# Antibody substitutions against V-type ATP synthase subunit F

The site on V-type ATP synthase subunit F from Pyrodictium poses a problem of mixed chemistry. Helical leucines lie among acidic and basic side chains, and an adjoining loop exposes backbone groups, so a binder must cover nonpolar surface while accommodating charges and hydrogen-bonding partners. All structures and binding outcomes here are computational predictions, and none has been measured in an assay.

Target sequence: MDRTSNGRGYRVVVIGDEETVNLFRLIGYVGHVASASELLDVLGKYVGREDVGLIVVTYDLVEENIDKYFELKARLRKPLLVEIPSIRNPWKTGIDYLELFRRVVAGSGAESP

Starting antibody Fv: VH: DVQLQESGPGLVKPSQSLSLTCSVTGYSITSSYEWSWIRQFPGNKLEWMGYIAYDGDTYFNPSLKSRFSITRDTSKNQFFLKLNSVTTEDTATYYCTRLVIVYMKLEFWGQGTSVTVSS VL: DIQLTQTTSSLSASLGDRVTISCRASQDVKKDLNWYQQKPDGTVKLLIYYTSKLQSGVPSRFTASGSGRDYSLAISNLEQEDIATYFCQQGYSSPLTFGGGTKLEIK

Co-folded model of the target and the binder:
Amino acid sequence: MDRTSNGRGYRVVVIGDEETVNLFRLIGYVGHVASASELLDVLGKYVGREDVGLIVVTYDLVEENIDKYFELKARLRKPLLVEIPSIRNPWKTGIDYLELFRRVVAGSGAESP
Amino acid sequence: DVQLQESGPGLVKPSQSLSLTCSVTGYSITSSYEWSWIRQFPGNKLEWMGYIAYDGDTYFNPSLKSRFSITRDTSKNQFFLKLNSVTTEDTATYYCTRLVIVYMKLEFWGQGTSVTVSS
Amino acid sequence: DIQLTQTTSSLSASLGDRVTISCRASQDVKKDLNWYQQKPDGTVKLLIYYTSKLQSGVPSRFTASGSGRDYSLAISNLEQEDIATYFCQQGYSSPLTFGGGTKLEIK
Repeated sequence: MDRTSNGRGYRVVVIGDEETVNLFRLIGYVGHVASASELLDVLGKYVGREDVGLIVVTYDLVEENIDKYFELKARLRKPLLVEIPSIRNPWKTGIDYLELFRRVVAGSGAESP
Repeated sequence: DVQLQESGPGLVKPSQSLSLTCSVTGYSITSSYEWSWIRQFPGNKLEWMGYIAYDGDTYFNPSLKSRFSITRDTSKNQFFLKLNSVTTEDTATYYCTRLVIVYMKLEFWGQGTSVTVSS
Repeated sequence: DIQLTQTTSSLSASLGDRVTISCRASQDVKKDLNWYQQKPDGTVKLLIYYTSKLQSGVPSRFTASGSGRDYSLAISNLEQEDIATYFCQQGYSSPLTFGGGTKLEIK
């Protein structure tokens, strides 16, 4: 069940493990339970929908898709992509940005001139 | 049943501008996706030219420099390419496609329109 | 720009055969590699995306694999309709680039 989150016609979608998604569903957000191998397909379902403004993804899913996820994040103006800890691993509070930096420098991501 | 169809003149003189239209049926170009132009030179080489996104933002292949632009008419569900100062090296078959940015995949290619640049 | 090399420019095979078409990138493309079929009349369709994912409506006799710089498309049980030129395309780095194509003919 989808819910308009801020009265602007945009929705918030949460993608992660069942426990994390269910927490956000309790407060009215749209949730999609996914494994890391499913992340890109699930993103494709929501990216480009005119009614979706924010997609929230748990770190564990992002880390298994780090190159493509951050390439996509850099390309998109909407929706905004935001990473959060899962309930299953609340100690994980960030992405390994040094490793991300190495990947971006070693290969060019999609960029706008 | 999304369909894209290219149209425009098949012959353009050097130094003039090439203008082509992509007409889209079965999907609104403002709903989602990136709407892209590809060209294929004699000898089969394919070159991605750029896109206009559902929200109107554009991105172009740097190899085209400032000669290339993409615009749209949302009321007609069409998007356009314009390539200025053409030379015989711009002779190609031009395709329009729908780009899915998550996979950078090109769907629903039009049938292509052949453009010859010749005096 | 990332260059994609399809070293075999044409190949010939018999109906029912299995063929493999190779594509090598000038650098690691992180599985962002797609495959297209261009029929002799010029029509193009997407077959495979993100290394091995089958596009909706494409027969399962098309398969693909790869990683890093090296990718391949396999066509099993060749049919007459498979007469076409096959292109790889990378989506990892802007601008998007294509291989030179591999033309398949059936004897």

Numbering is sequential along each chain. Initially, residues 101–104 of heavy CDR-H3 lie against target L40, G44, V47, L72, R75 and L76. Light D32 and K53 form salt bridges with target K68 and D41, respectively. Each round modifies the current lead and is compared with it.

## Round 1: heavy Y103F

Heavy Y103F, in CDR-H3, is predicted to bind more tightly and becomes the current lead. The tyrosine rests against target L40 and hydrogen-bonds to target D41. Phenylalanine contacts both without hydrogen bonding, while light Y49 gains a hydrogen bond to D41. Removing the hydroxyl may free the aspartate for this other partner. Heavy V102 and M104 lose contact with target L40 and R75, respectively.

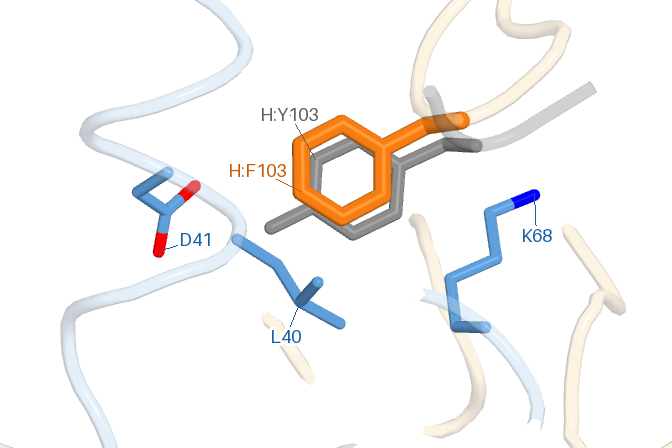
Heavy Y103F near target L40, D41 and K68, with the old side chain gray, the new one orange and target residues blue. Throughout, dashed lines are the polar contacts of just the one model drawn; the text counts only contacts that most of the models share.

## Round 2: heavy S32G

Predicted affinity increases with heavy S32G in CDR-H1, and the substitution is kept. Serine hydrogen-bonds to the backbone of target G48, whereas glycine only grazes that loop. Meanwhile, heavy Y54 gains a hydrogen bond to target K78, and heavy I101 reaches target V47. A smaller, more flexible residue may let its neighbors settle more favorably.

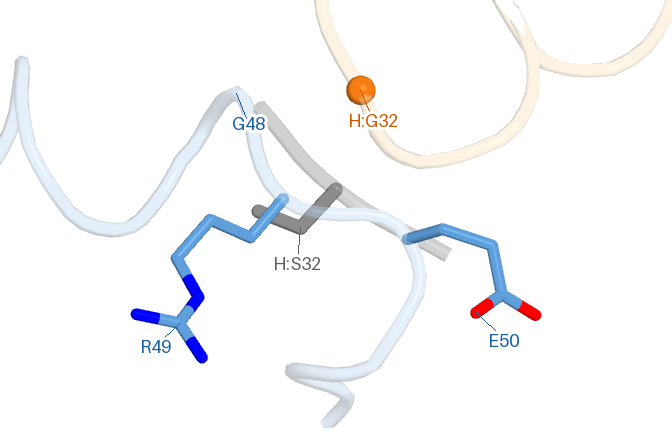
Heavy S32G beside target G48, R49 and E50.

## Round 3: light D32W/Y92L

Light D32W/Y92L, in CDR-L1 and CDR-L3, is predicted to bind much more weakly and is dropped. Tryptophan trades the salt bridge with target K68 for a hydrogen bond to target E71. Light L92 gains a backbone hydrogen bond to target R75, but heavy I101 loses its own, along with its contact with target V47. This round cannot separate the two substitutions.

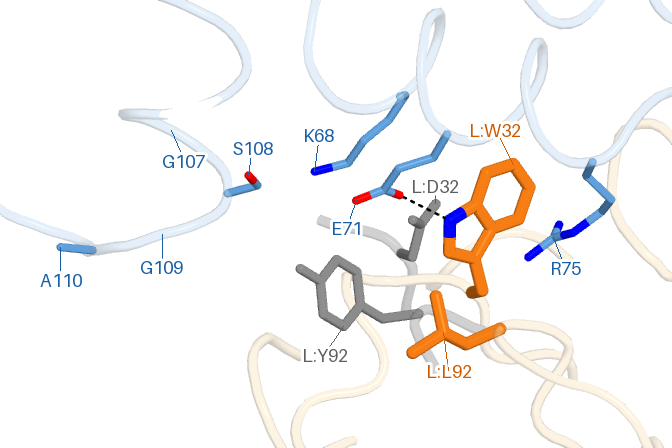
Light D32W/Y92L with target K68, E71, R75 and G107–A110.

## Round 4: heavy Y27F

Heavy Y27F in CDR-H1 leaves predicted affinity essentially unchanged and is not retained. Tyrosine only brushes target R49, and phenylalanine makes no lasting contact, so the hydroxyl appears to contribute little.

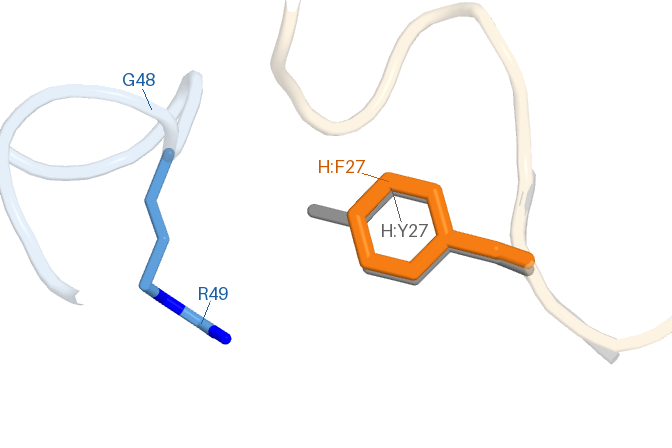
Heavy Y27F near target G48 and R49.

## Round 5: heavy F103H

With heavy F103H, predicted affinity decreases sharply, and phenylalanine stays. Histidine still touches target L40 and adds a hydrogen bond to target D41. Its smaller, more polar ring is probably a poorer cover for leucine. As with tyrosine, bonding to D41 from this position brings no evident advantage.

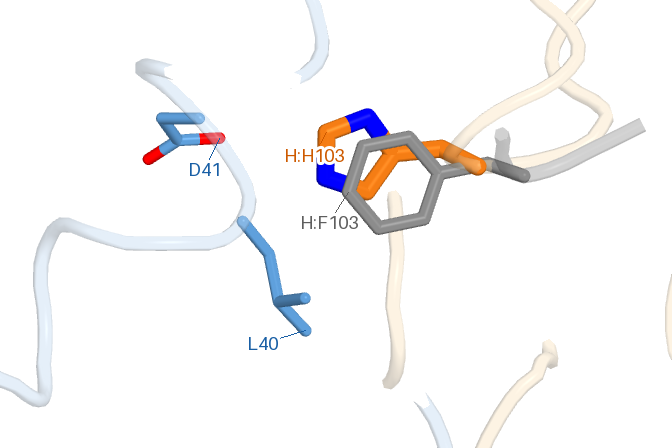
Heavy F103H beside target L40 and D41.

## Round 6: heavy Y54H

Heavy Y54H in CDR-H2 is predicted to bind about as well as the current lead, which stands. Both rings lie against target E50, and the hydrogen bond switches from target K78 to E50. One polar contact seems to compensate for the other.

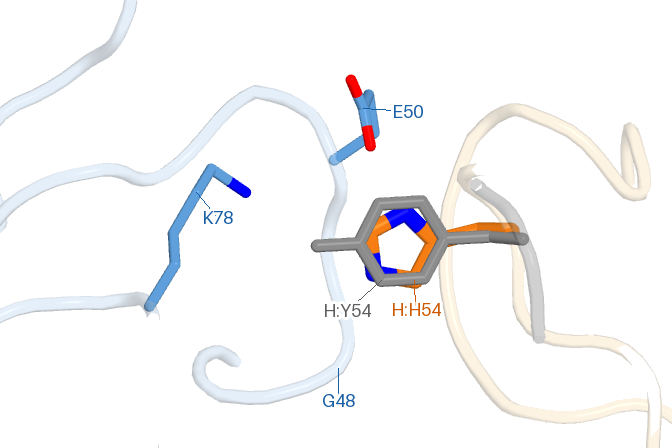
Heavy Y54H with target G48, E50 and K78.

## Round 7: light Y92V/S94Y

Predicted affinity holds level with light Y92V/S94Y, and the pair is set aside. Neither original CDR-L3 residue engages the target consistently. Valine makes only a glancing contact with target E71 and the new tyrosine finds no stable partner, suggesting that both positions are peripheral.

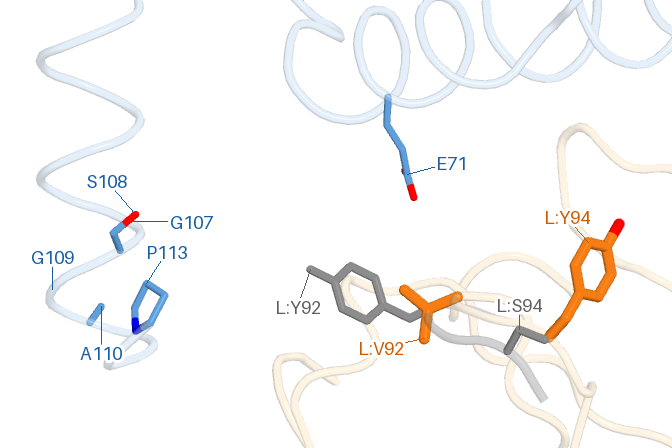
Light Y92V/S94Y with target E71, G107–A110 and P113.

## Round 8: light D32E

Light D32E makes no appreciable difference to predicted affinity, so aspartate remains. Glutamate preserves the salt bridge with target K68 and lies against that lysine, but it also sits near the negative charge of target E71. Added contact and repulsion may offset each other.

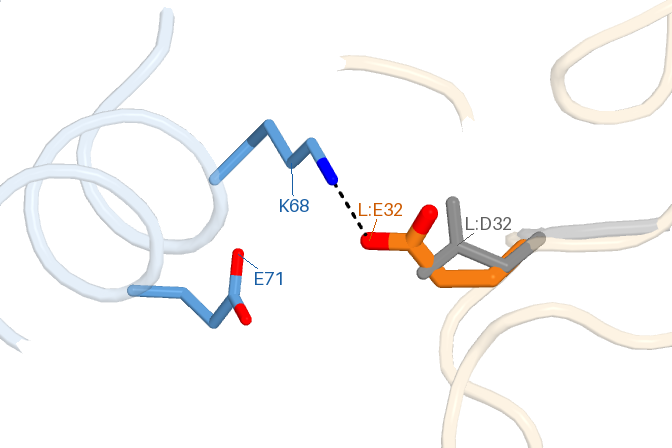
Light D32E near target K68 and E71.

## Round 9: light Y49E

The framework substitution light Y49E is predicted to bind far more weakly and is discarded. Tyrosine touches target D41 and hydrogen-bonds to it. The variant cannot be placed reliably on the target, so its contacts are unknown. Repulsion between carboxylates and loss of the ring are both plausible causes.

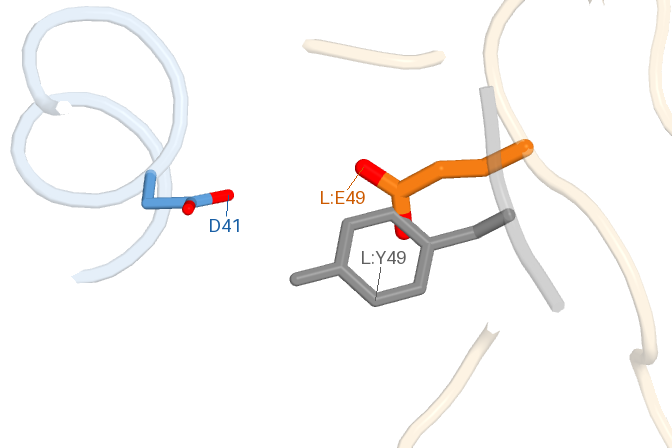
Light Y49E with target D41.

## Round 10: heavy Y33Q

Heavy Y33Q in CDR-H1 increases predicted affinity and is carried forward. Glutamine keeps the tyrosine's contact and backbone-to-backbone hydrogen bond with target G48, and adds a hydrogen bond to the backbone of target V47. A flexible amide probably suits this exposed main chain better than a rigid ring. Heavy M104 regains contact with target R75, while heavy Y54 loses its bond to target K78.

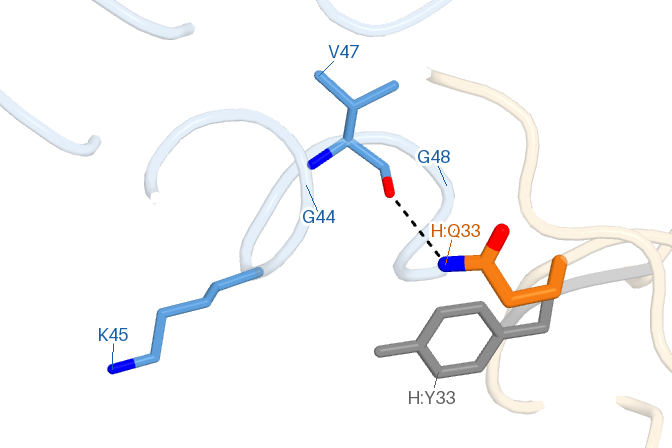
Heavy Y33Q beside target G44, K45, V47 and G48.

## Round 11: heavy F103G

Predicted affinity decreases steeply with heavy F103G, which is not kept. Glycine gives up the contact with target L40 and scarcely reaches target K68. Heavy I101 and V102 also lose their backbone hydrogen bonds to target R75 and K68, respectively, suggesting that the ring helps position the whole loop.

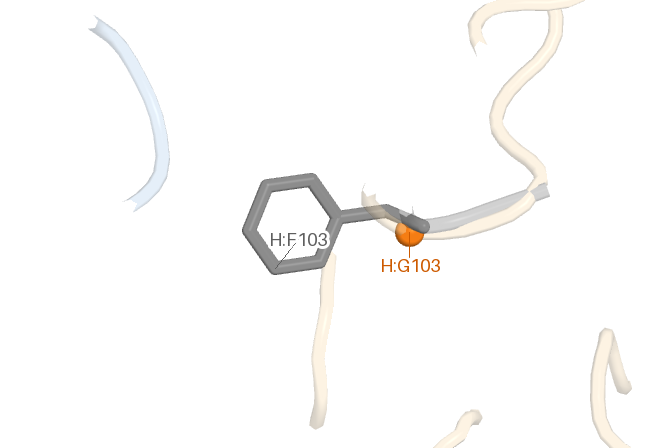
Heavy F103G, with the old binder laid onto the new pose and no target residue close enough to draw.

## Round 12: light D32W

Light D32W alone is predicted to bind much more weakly, and the current lead stands. Tryptophan lies against target K68 and R75 and hydrogen-bonds to target E71, but forfeits the K68 salt bridge. Heavy I101 and M104 lose their hold on R75, and heavy D55 loses a salt bridge with target R77. Lost charge pairing and added bulk probably both matter, and could account for round 3 as well.

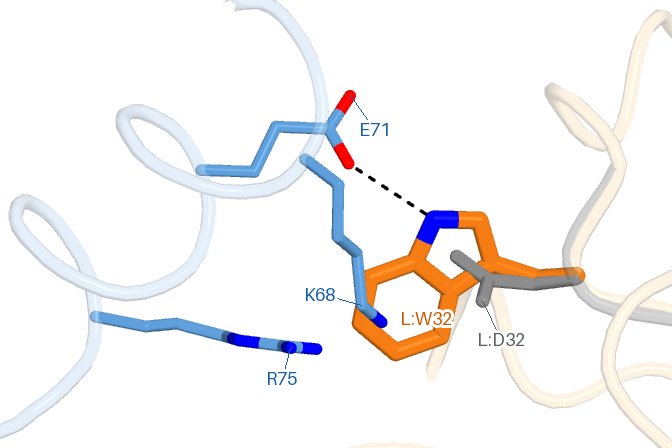
Light D32W with target K68, E71 and R75, the old binder laid onto the new pose.

## Round 13: heavy Q33Y/light Y92L

Combining heavy Q33Y with light Y92L decreases predicted affinity, and neither is adopted. The restored tyrosine keeps the contacts with target G48 but lacks the hydrogen bond to target V47. Light position 92 has no persistent contact before or after. The result mirrors round 10 and points to the reversion, although a contribution from leucine cannot be excluded.

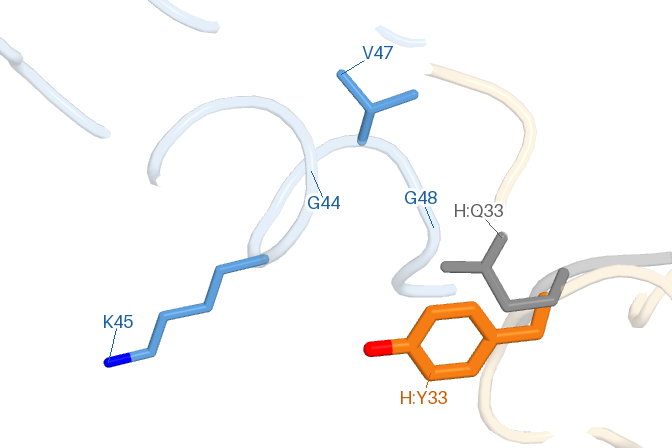
Heavy Q33Y near target G44, K45, V47 and G48.

## Round 14: light Y49R

Light Y49R is predicted to bind more weakly, so tyrosine stays. Arginine replaces the hydrogen bond to target D41 with a salt bridge, while light K53 loses its close packing against that residue. A second cation may compete with K53 for the same aspartate.

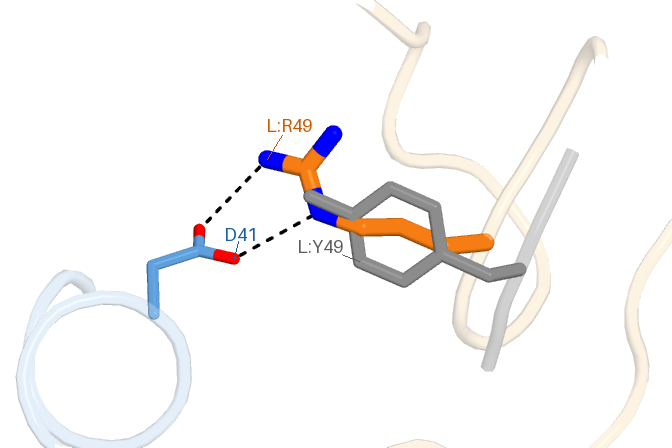
Light Y49R beside target D41.

## Round 15: heavy D57Y

Heavy D57Y in CDR-H2 has little effect on predicted affinity and is not carried forward. Aspartate by now makes only marginal contact with target R77, whereas tyrosine rests against it. The added contact may be too exposed to matter.

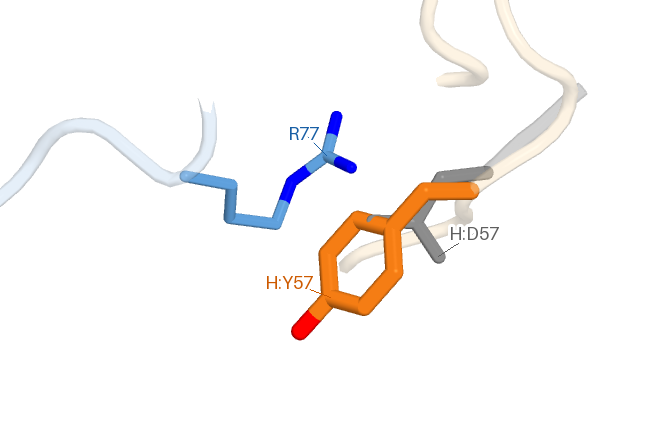
Heavy D57Y with target R77.

## Round 16: heavy F103I

A large decrease in predicted affinity follows heavy F103I, which is dropped. Isoleucine still contacts target L40, but heavy Q33 and M104 lose packing against target G48 and R75, respectively. Hydrophobicity alone appears insufficient, perhaps because a branched side chain seats the loop differently from a flat ring.

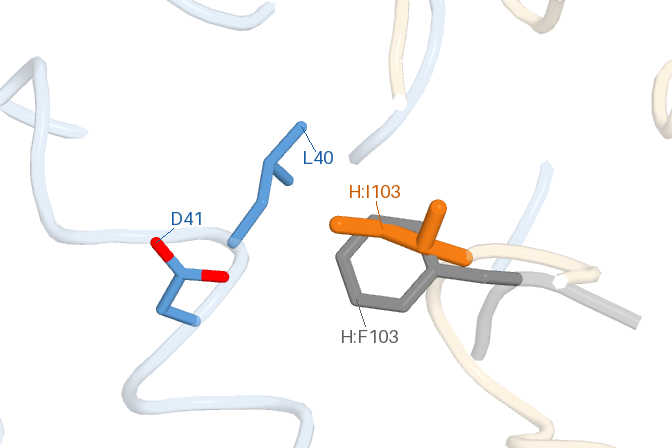
Heavy F103I near target L40 and D41.

## Round 17: heavy V100L/K105F

Heavy V100L/K105F, in CDR-H3, is predicted to bind more tightly and becomes the current lead. Neither original residue holds a contact with the target. Leucine just reaches target G44, phenylalanine has no consistent partner, and heavy D55 loses its salt bridge with target R77. These contacts do not explain the gain. An effect on loop shape is possible, but neither substitution can be credited alone.

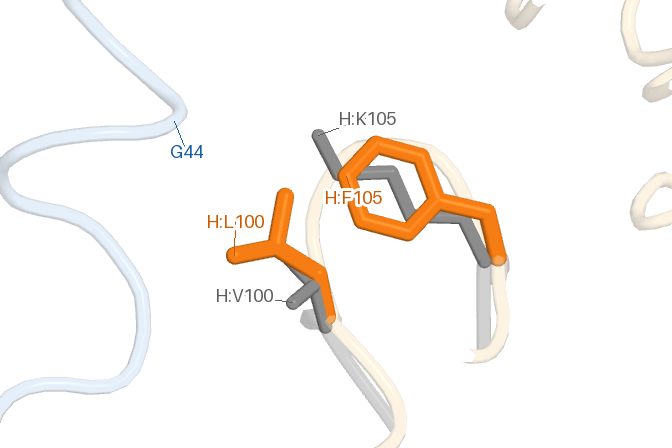
Heavy V100L/K105F with target G44.

## Round 18: light Y49K

Light Y49K is predicted to bind far more weakly and is not retained. Lysine forms a salt bridge with target D41 in place of the tyrosine's hydrogen bond and ring contact. Together with glutamate and arginine, this suggests that the neutral ring suits the position better than either charge.

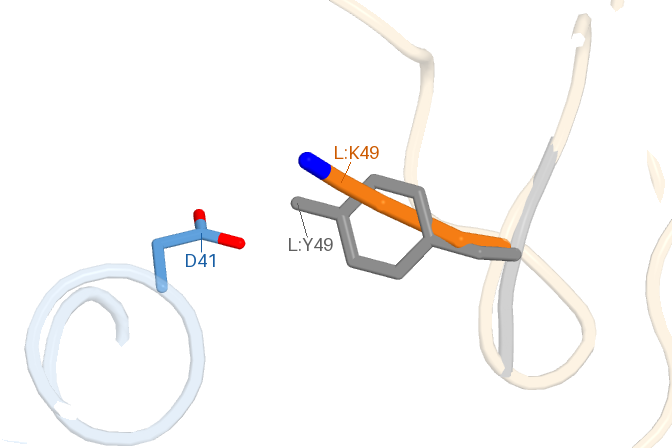
Light Y49K with target D41, the old binder laid onto the new pose.

## The final design

The best design is the lead from round 17, carrying heavy S32G/Y33Q/V100L/Y103F/K105F with an unchanged light chain. It is predicted to bind far more tightly than the starting antibody, and its interface is modelled with confidence.

Final sequence: VH: DVQLQESGPGLVKPSQSLSLTCSVTGYSITSGQEWSWIRQFPGNKLEWMGYIAYDGDTYFNPSLKSRFSITRDTSKNQFFLKLNSVTTEDTATYYCTRLLIVFMFLEFWGQGTSVTVSS VL: DIQLTQTTSSLSASLGDRVTISCRASQDVKKDLNWYQQKPDGTVKLLIYYTSKLQSGVPSRFTASGSGRDYSLAISNLEQEDIATYFCQQGYSSPLTFGGGTKLEIK

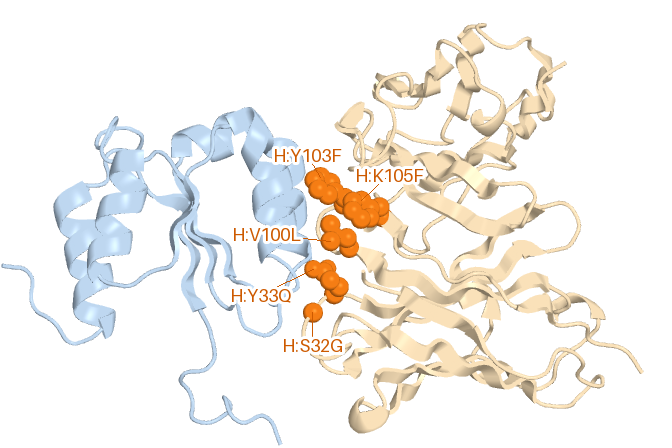
The final complex, with the target pale blue, the binder pale orange and side chains that differ from the start as orange spheres.

## What the target wants from a binder

The predictions favor a hydrophobic CDR-H3 held by backbone hydrogen bonds, from heavy I101 to target R75 and from heavy V102 to target K68. V102 covers target L43, G44 and V47, and heavy M104 lies against R75. Heavy position 103 needs a nonpolar aromatic ring over target L40: phenylalanine is preferred to tyrosine, and histidine, isoleucine and glycine are strongly disfavored. Heavy L100 and F105 are favored as a pair, for unresolved reasons.

Along the target loop from V47 to E50, the predictions favor main-chain recognition, with glycine at heavy 32 and the amide of glutamine at heavy 33. Heavy S31 adds a backbone hydrogen bond to E50.

On the light chain, the predicted preference is for an acid of either length at position 32, facing target K68, and for tyrosine at position 49, sharing target D41 with light K53. Tryptophan at light 32 and charged residues at light 49 are best avoided, even though tryptophan, arginine and lysine each make new contacts. Heavy 27, 54 and 57 and the pair of light 92 and 94 tolerate replacement without a predicted gain.